# Fitting a nanobody to an aldolase-family protein

The surface this binder covers combines helices, loops and a short stretch of strand, with charged side chains lying among aromatic ones. It belongs to an HpcH/HpaI aldolase/citrate lyase domain-containing protein, and the binder is a 125-residue nanobody.

Target sequence: MKDLKQLITNGEQVVGCSIRYGSNKEDIEKLLDYYDYDFICVDSQHSPTNEDYLMKICEAAYELDKPIHYRIDHRRHAYLIGNYLDHGPTIIEVPQSEDFNLVREARDNFYYRPEGVRSWGGAGRPSGKKETDQNMLGYPKWWNKTGVLMIQLESLNAINNIPIFSLEGVDCFSWGPGDLGVDRSFHPEHPFAKTNDTAIEHAVKLCEENGKKLCVRHYDRTLRNKFFDLGATVLMENREMEGKLDPDMPFY

Starting nanobody: QVQLVESGGGLVQAGGSLRLSCAASGFTFRIRAMAWFRRAPGKEREFVAAIRSSLSKTYYADSVKGRFTISRDHAKNTVSLQMNSLRPEDTAVYYCAAALEVYGKNFDEDLYNYWGQGTRVTVSA

Predicted structure:
Amino acid sequence: MKDLKQLITNGEQVVGCSIRYGSNKEDIEKLLDYYDYDFICVDSQHSPTNEDYLMKICEAAYELDKPIHYRIDHRRHAYLIGNYLDHGPTIIEVPQSEDFNLVREARDNFYYRPEGVRSWGGAGRPSGKKETDQNMLGYPKWWNKTGVLMIQLESLNAINNIPIFSLEGVDCFSWGPGDLGVDRSFHPEHPFAKTNDTAIEHAVKLCEENGKKLCVRHYDRTLRNKFFDLGATVLMENREMEGKLDPDMPFY
Amino acid sequence: QVQLVESGGGLVQAGGSLRLSCAASGFTFRIRAMAWFRRAPGKEREFVAAIRSSLSKTYYADSVKGRFTISRDHAKNTVSLQMNSLRPEDTAVYYCAAALEVYGKNFDEDLYNYWGQGTRVTVSA
Repeated sequence: MKDLKQLITNGEQVVGCSIRYGSNKEDIEKLLDYYDYDFICVDSQHSPTNEDYLMKICEAAYELDKPIHYRIDHRRHAYLIGNYLDHGPTIIEVPQSEDFNLVREARDNFYYRPEGVRSWGGAGRPSGKKETDQNMLGYPKWWNKTGVLMIQLESLNAINNIPIFSLEGVDCFSWGPGDLGVDRSFHPEHPFAKTNDTAIEHAVKLCEENGKKLCVRHYDRTLRNKFFDLGATVLMENREMEGKLDPDMPFY
Repeated sequence: QVQLVESGGGLVQAGGSLRLSCAASGFTFRIRAMAWFRRAPGKEREFVAAIRSSLSKTYYADSVKGRFTISRDHAKNTVSLQMNSLRPEDTAVYYCAAALEVYGKNFDEDLYNYWGQGTRVTVSA
């Protein structure tokens, strides 16, 4: 499998797809046999995903050579990221990141020393190279160069704080279109409030100035090139929602 | 400027081998699949082989399975078609194609956004 962190850091275009709670290996295989996705997205913020399901789906995805992205259940659980990672995901998304201390806590719990404070242990970790799987010295070094940390932006203030949130070890900011859309409606005079496209362009500019990338969550595969042209290089899609949303209320 | 350039065509005796190459340049979007199609004299263009970027999954027309191998060199952004045990019915112009999005099976011409000019392969009896 290609190193996803390296692809993202290089600004190469990658696309993931969400699955619903209850999906199994056969469902993922069918999805990947039909569509070309780089990673699979699992959500705990708005689904009843638990440890047992996460471990099972990560095992299935590992057999298919696909990384699992996991959006954690709540921003205040950033201190638990090391535990979540031991269940098998290699990409973490922290929702509603409105505070520097939360971003720092997420970073610190995502990485092993010296970059953070994640504790080594557990057999559920995603396998690295064979020679490092059970090696306490090799696995942390491999992980710190492989794992992808995403910080989800869901307010106008969070977008403006990209420079502050651009800590070493944060790879990508992601777009939270639902809550951000609500926030924009309360601030019609804000420079970013005019359209989702102008907000994305501004976020991309701030990401580029700080050596980071932007991820857009969207529900219409025909818009991939639009988002790439705006400067986002990571996309997250949802096949079950495609064509089922109000075309006058885009969720991106 | 987006371009696909085929090379490696020529004349070969039946039972022989030939390797086609296709170089992709000028793309601003990530290529999700590359494929080979061919058009024999007097016939419509038909699918030969495809390779996806994700999983490196390969697809072959039934007429070439076991004889042809498609591969991709990510470092050079090229795709190759190794053609072994060639037959006179393999005589055709071979076209390289690229797709920016993939769904379904990769043998549908409508999935491919970009096409090369073609390289001629002639297999003599």

Residues are numbered sequentially along each chain, without an antibody numbering scheme. All structures and binding outcomes here are computed, and none has been checked by experiment. Each candidate is built on and compared with the baseline, the best design so far.

## G104A

Q: Binder Gly104 lies in CDR3, the third binding loop. Its contacts are unknown because the starting design cannot be placed reliably. Is G104A going to bind the target worse?

A: Yes, it is predicted to bind worse, and its placement is also uncertain. The added methyl group may restrict a bend that glycine allows.

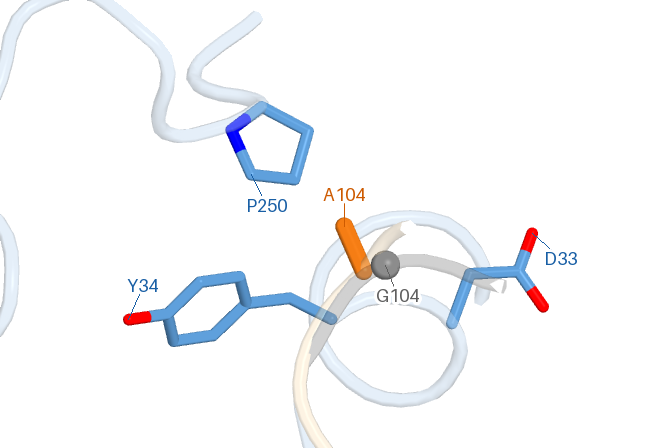
G104A, with the old residue gray, the new one orange, and target Asp33, Tyr34 and Pro250 blue. Only one of the repeated predictions is pictured each time, with dashes for its possible hydrogen bonds; the text counts only contacts that most of the models share.

## F29R

Q: Binder Phe29, in CDR1, likewise has no dependable contacts to inspect. How does F29R rate as a change to binding?

A: Beneficial, the prediction suggests, and it becomes the baseline. Arg29 rests against target Phe228 and forms a salt bridge with Asp229. Pairing opposite charges probably helps settle the nanobody in place.

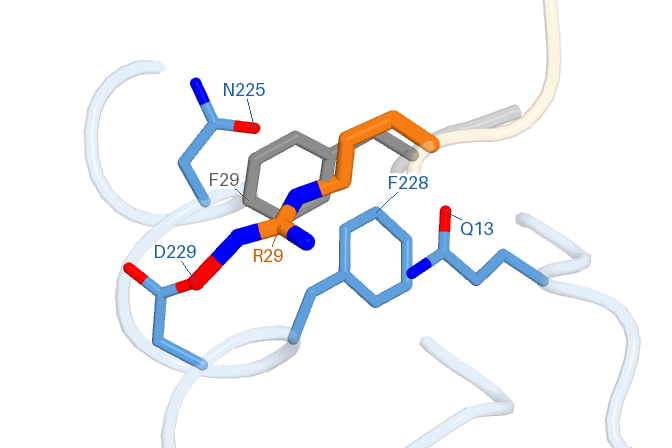
F29R with target Gln13, Asn225, Phe228 and Asp229.

## E101Q

Q: Binder Glu101, in CDR3, lies against target Arg221 and forms a salt bridge with it. With E101Q, does the binder become less sticky?

A: Yes, it is expected to be less sticky, and no reliable pose emerges. Glutamine has nearly glutamate's shape but is neutral, which suggests that the charge matters.

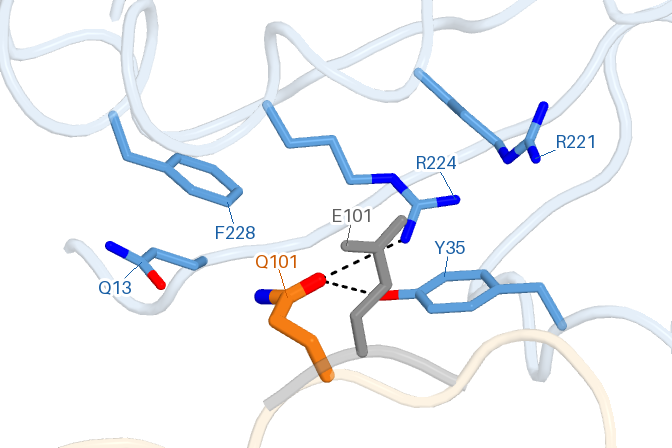
E101Q with target Tyr35, Arg221, Arg224 and Phe228.

## S54R

Q: Binder Ser54, in CDR2, hydrogen-bonds to target Asp36, Lys66 and the Tyr37 backbone, and touches Asp38. Which way does binding move with S54R, if at all?

A: Downward: predicted binding deteriorates, and the placement becomes doubtful. Although the nearby aspartates could attract arginine, it is probably too large for serine's niche.

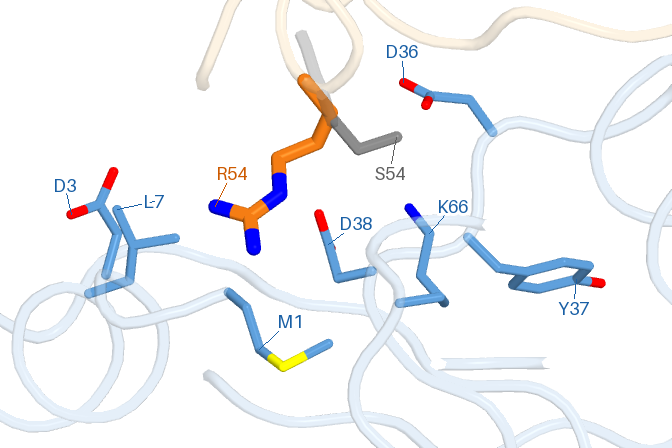
S54R with target Asp36, Tyr37, Asp38 and Lys66.

## V102L

Q: Binder Val102, in CDR3, sits against target Asp36. Is V102L going to bind worse?

A: Yes, worse as modelled, with no trustworthy contacts to examine. Leucine is longer and branches farther from the backbone, so it may fit poorly where compact valine sits.

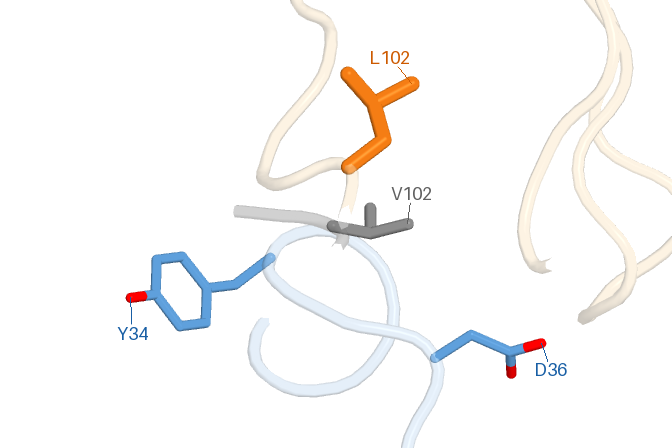
V102L with target Tyr34 and Asp36.

## E101Y

Q: E101Y puts an aromatic ring in place of the binder glutamate that pairs with target Arg221. How would you rate its effect on binding?

A: Very harmful, by prediction, and the pose is left unresolved. Tyrosine cannot form the salt bridge, and its bulk may add a penalty that glutamine avoids.

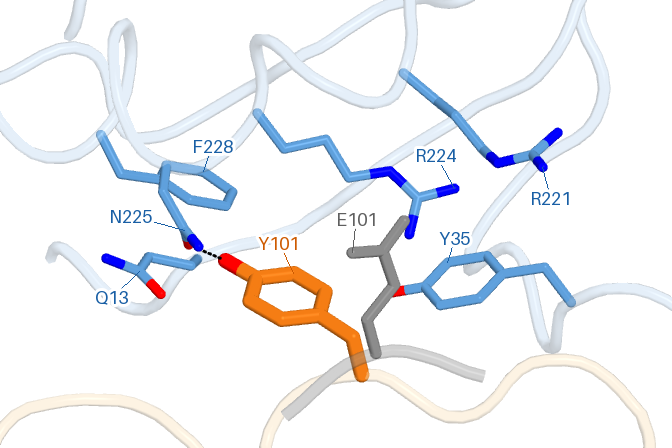
E101Y with target Tyr35, Arg221, Arg224 and Phe228.

## E101P

Q: E101P replaces the same partner of target Arg221 with proline. Can you tell whether the binder becomes less sticky?

A: It is predicted to be far less sticky, with no dependable placement. Proline removes the charge and also constrains the backbone, which could distort CDR3.

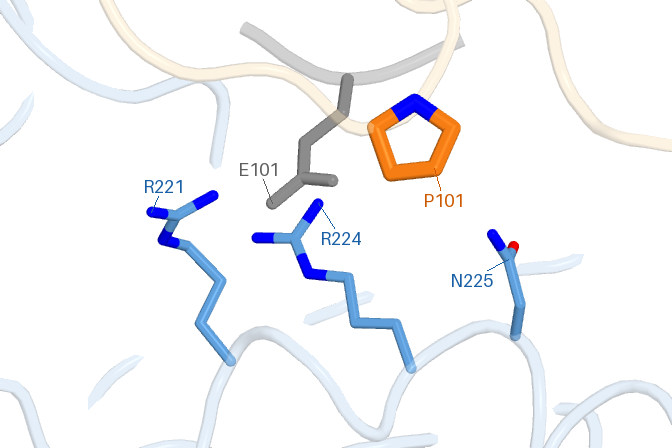
E101P laid onto the baseline's pose, with target Arg221, Arg224 and Asn225.

## V102M

Q: V102M puts flexible methionine where the binder's valine meets target Asp36. What is the direction of any shift in binding?

A: Downward: computed binding weakens, and the arrangement is uncertain. Both methionine and leucine fall short, suggesting that this spot prefers a short side chain to extra hydrophobic reach.

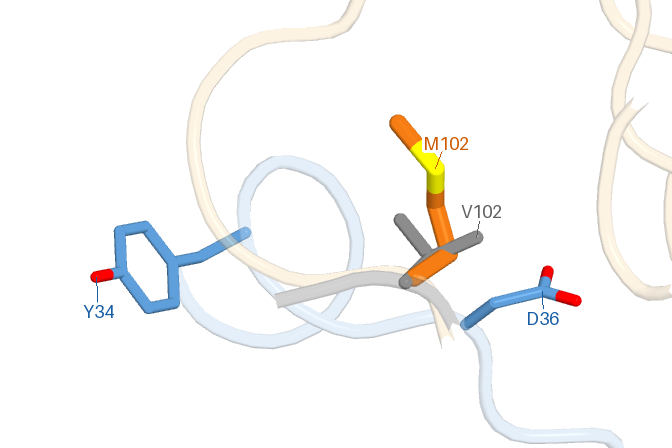
V102M with target Tyr34 and Asp36.

## Y103L

Q: Binder Tyr103, in CDR3, nestles against target Tyr34, Tyr35 and Arg221. Will Y103L bind worse?

A: Yes, weaker binding is expected, and no clear pose results. Leucine is hydrophobic, but it probably cannot replace the broad, flat ring that suits aromatic and arginine neighbours.

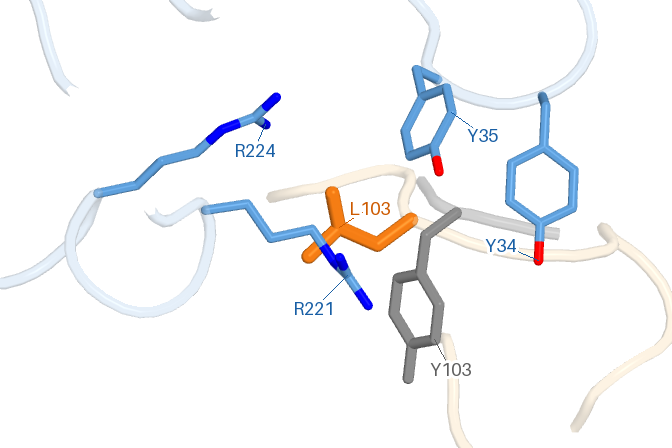
Y103L with target Tyr34, Tyr35, Arg221 and Arg224.

## R52D

Q: Binder Arg52, in CDR2, hydrogen-bonds to the target backbone at Leu32, Asp33 and Tyr35, and leans on Asp36. How does R52D rate?

A: Very harmful to predicted binding, leaving the placement unsettled. Aspartate cannot donate those hydrogen bonds, and its negative charge is probably repelled by target Asp33 and Asp36.

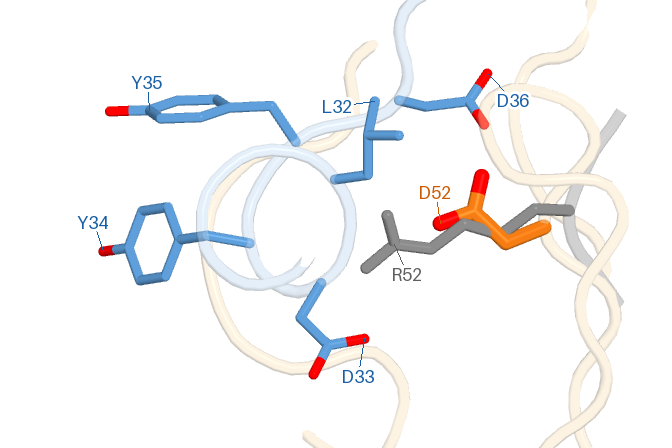
R52D laid onto the baseline's pose, with target Leu32 through Asp36.

## R52S

Q: R52S swaps the binder arginine that grips that target backbone for small, neutral serine. Does the binder become less sticky?

A: Yes, less sticky in the prediction, and its contacts cannot be assigned. Serine can donate a hydrogen bond but is probably too short to span the same stretch.

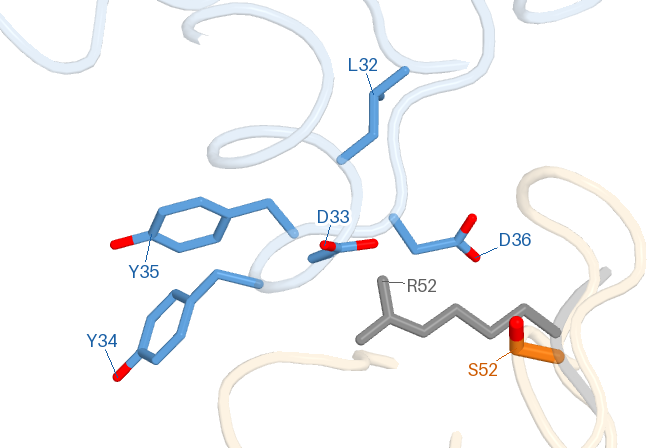
R52S with target Leu32 through Asp36.

## R52V

Q: R52V puts a nonpolar side chain where the binder's arginine meets target Asp36 and the nearby backbone. Which way, if any, does binding go?

A: Downward: modelled binding deteriorates, without a convincing pose. Valine lacks arginine's reach and donor groups. Like serine, it costs less than aspartate, plausibly because it adds no negative charge.

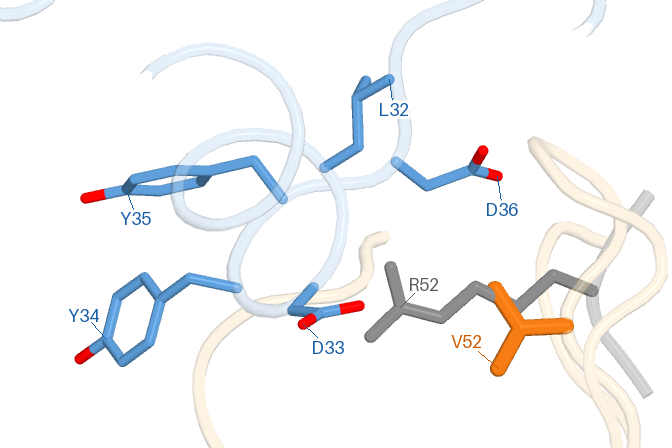
R52V with target Leu32 through Asp36.

## N106D

Q: Binder Asn106, in CDR3, makes no consistent contact with the target. Is N106D going to bind worse?

A: No, it is predicted to bind better, and it joins F29R in the baseline. Asp106 has no regular target partner either. Elsewhere, the backbone of binder Thr28 gains a hydrogen bond to target Gln13, while binder Ser54 loses its bond to target Lys66. These contacts do not clearly explain the gain.

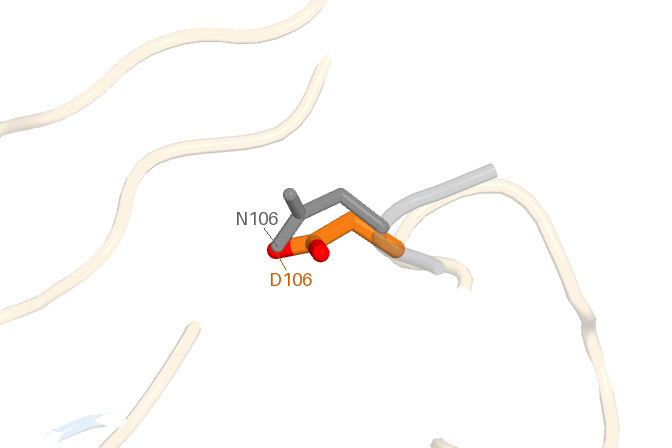
N106D, with no target residue close enough to be drawn.

## S54L

Q: Binder Ser54 now hydrogen-bonds to target Asp36 and the Tyr37 backbone, and still touches Asp38. How would you rate S54L?

A: Harmful, the prediction suggests, and the nanobody's position becomes unclear. Like arginine, leucine adds bulk and removes the hydroxyl, so this site probably favors a small hydrogen-bonding residue.

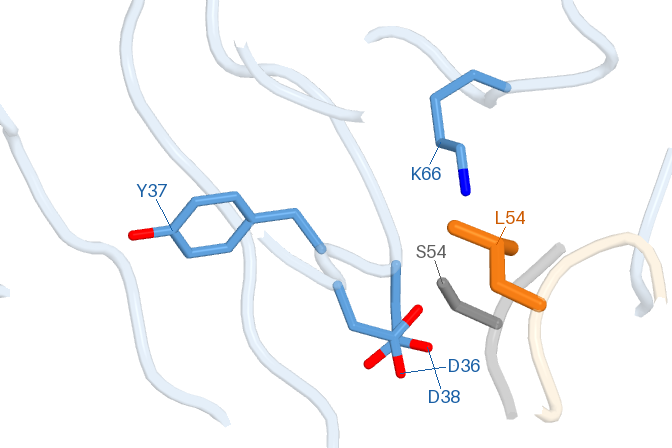
S54L with target Asp36, Tyr37, Asp38 and Lys66.

## R29Y

Q: In the current baseline, binder Arg29 rests on target Phe228 but shows no steady salt bridge to Asp229. With R29Y, does the binder become less sticky?

A: No, it is predicted to become far stickier, and this candidate becomes the baseline. Tyr29 lies against target Asn225, Phe228 and Asp229, and hydrogen-bonds to Asp229. It probably combines a ring for packing with a polar tip that the original phenylalanine lacks.

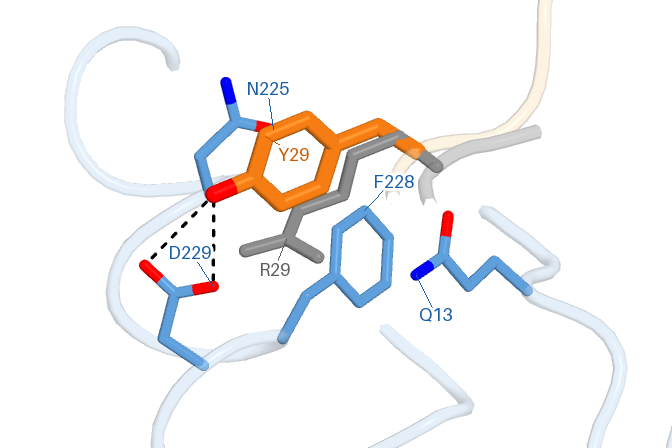
R29Y with target Gln13, Asn225, Phe228 and Asp229.

## F29Y+N106D and what the target wants

The best design overall is F29Y+N106D, with position 29 reached by way of arginine. Its predicted binding is far better than the start's, although the modelled interface is only moderately certain.

Best sequence: QVQLVESGGGLVQAGGSLRLSCAASGFTYRIRAMAWFRRAPGKEREFVAAIRSSLSKTYYADSVKGRFTISRDHAKNTVSLQMNSLRPEDTAVYYCAAALEVYGKDFDEDLYNYWGQGTRVTVSA

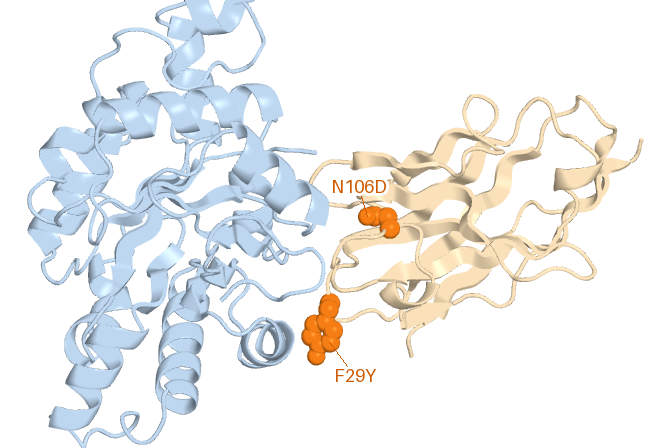
The whole complex, with the target pale blue, the binder pale orange and the F29Y+N106D side chains as orange spheres.

In the binder's CDR1, the predictions favor tyrosine at position 29, facing the target helix that bears Phe228 and Asp229. In CDR2 they favor Arg52, a long hydrogen-bond donor that reaches the target backbone, and small, polar Ser54. In CDR3 they favor acidic Glu101, which in this design pairs with target Arg221 and Arg224, followed by compact Val102, aromatic Tyr103 and Gly104, whose backbone hydrogen-bonds to that of target Tyr34. Aspartate is preferred to asparagine at binder position 106, for reasons that remain unclear.

The model also places salt bridges from binder Arg30 to target Asp38, from binder Arg32 to target Asp36 and Asp38, and from binder Lys57 to target Asp33. Binder Arg32 lies near the like charge of target Arg224 as well. No candidate tests these binder positions.

Overall, the predictions favor positive groups facing the target's aspartate-rich stretch, a negative one facing its arginines, and rings against its aromatic residues. They argue against adding bulk at binder positions 54, 102 or 104, removing the ring at 103, neutralizing 101, and shortening 52, especially to an acidic residue.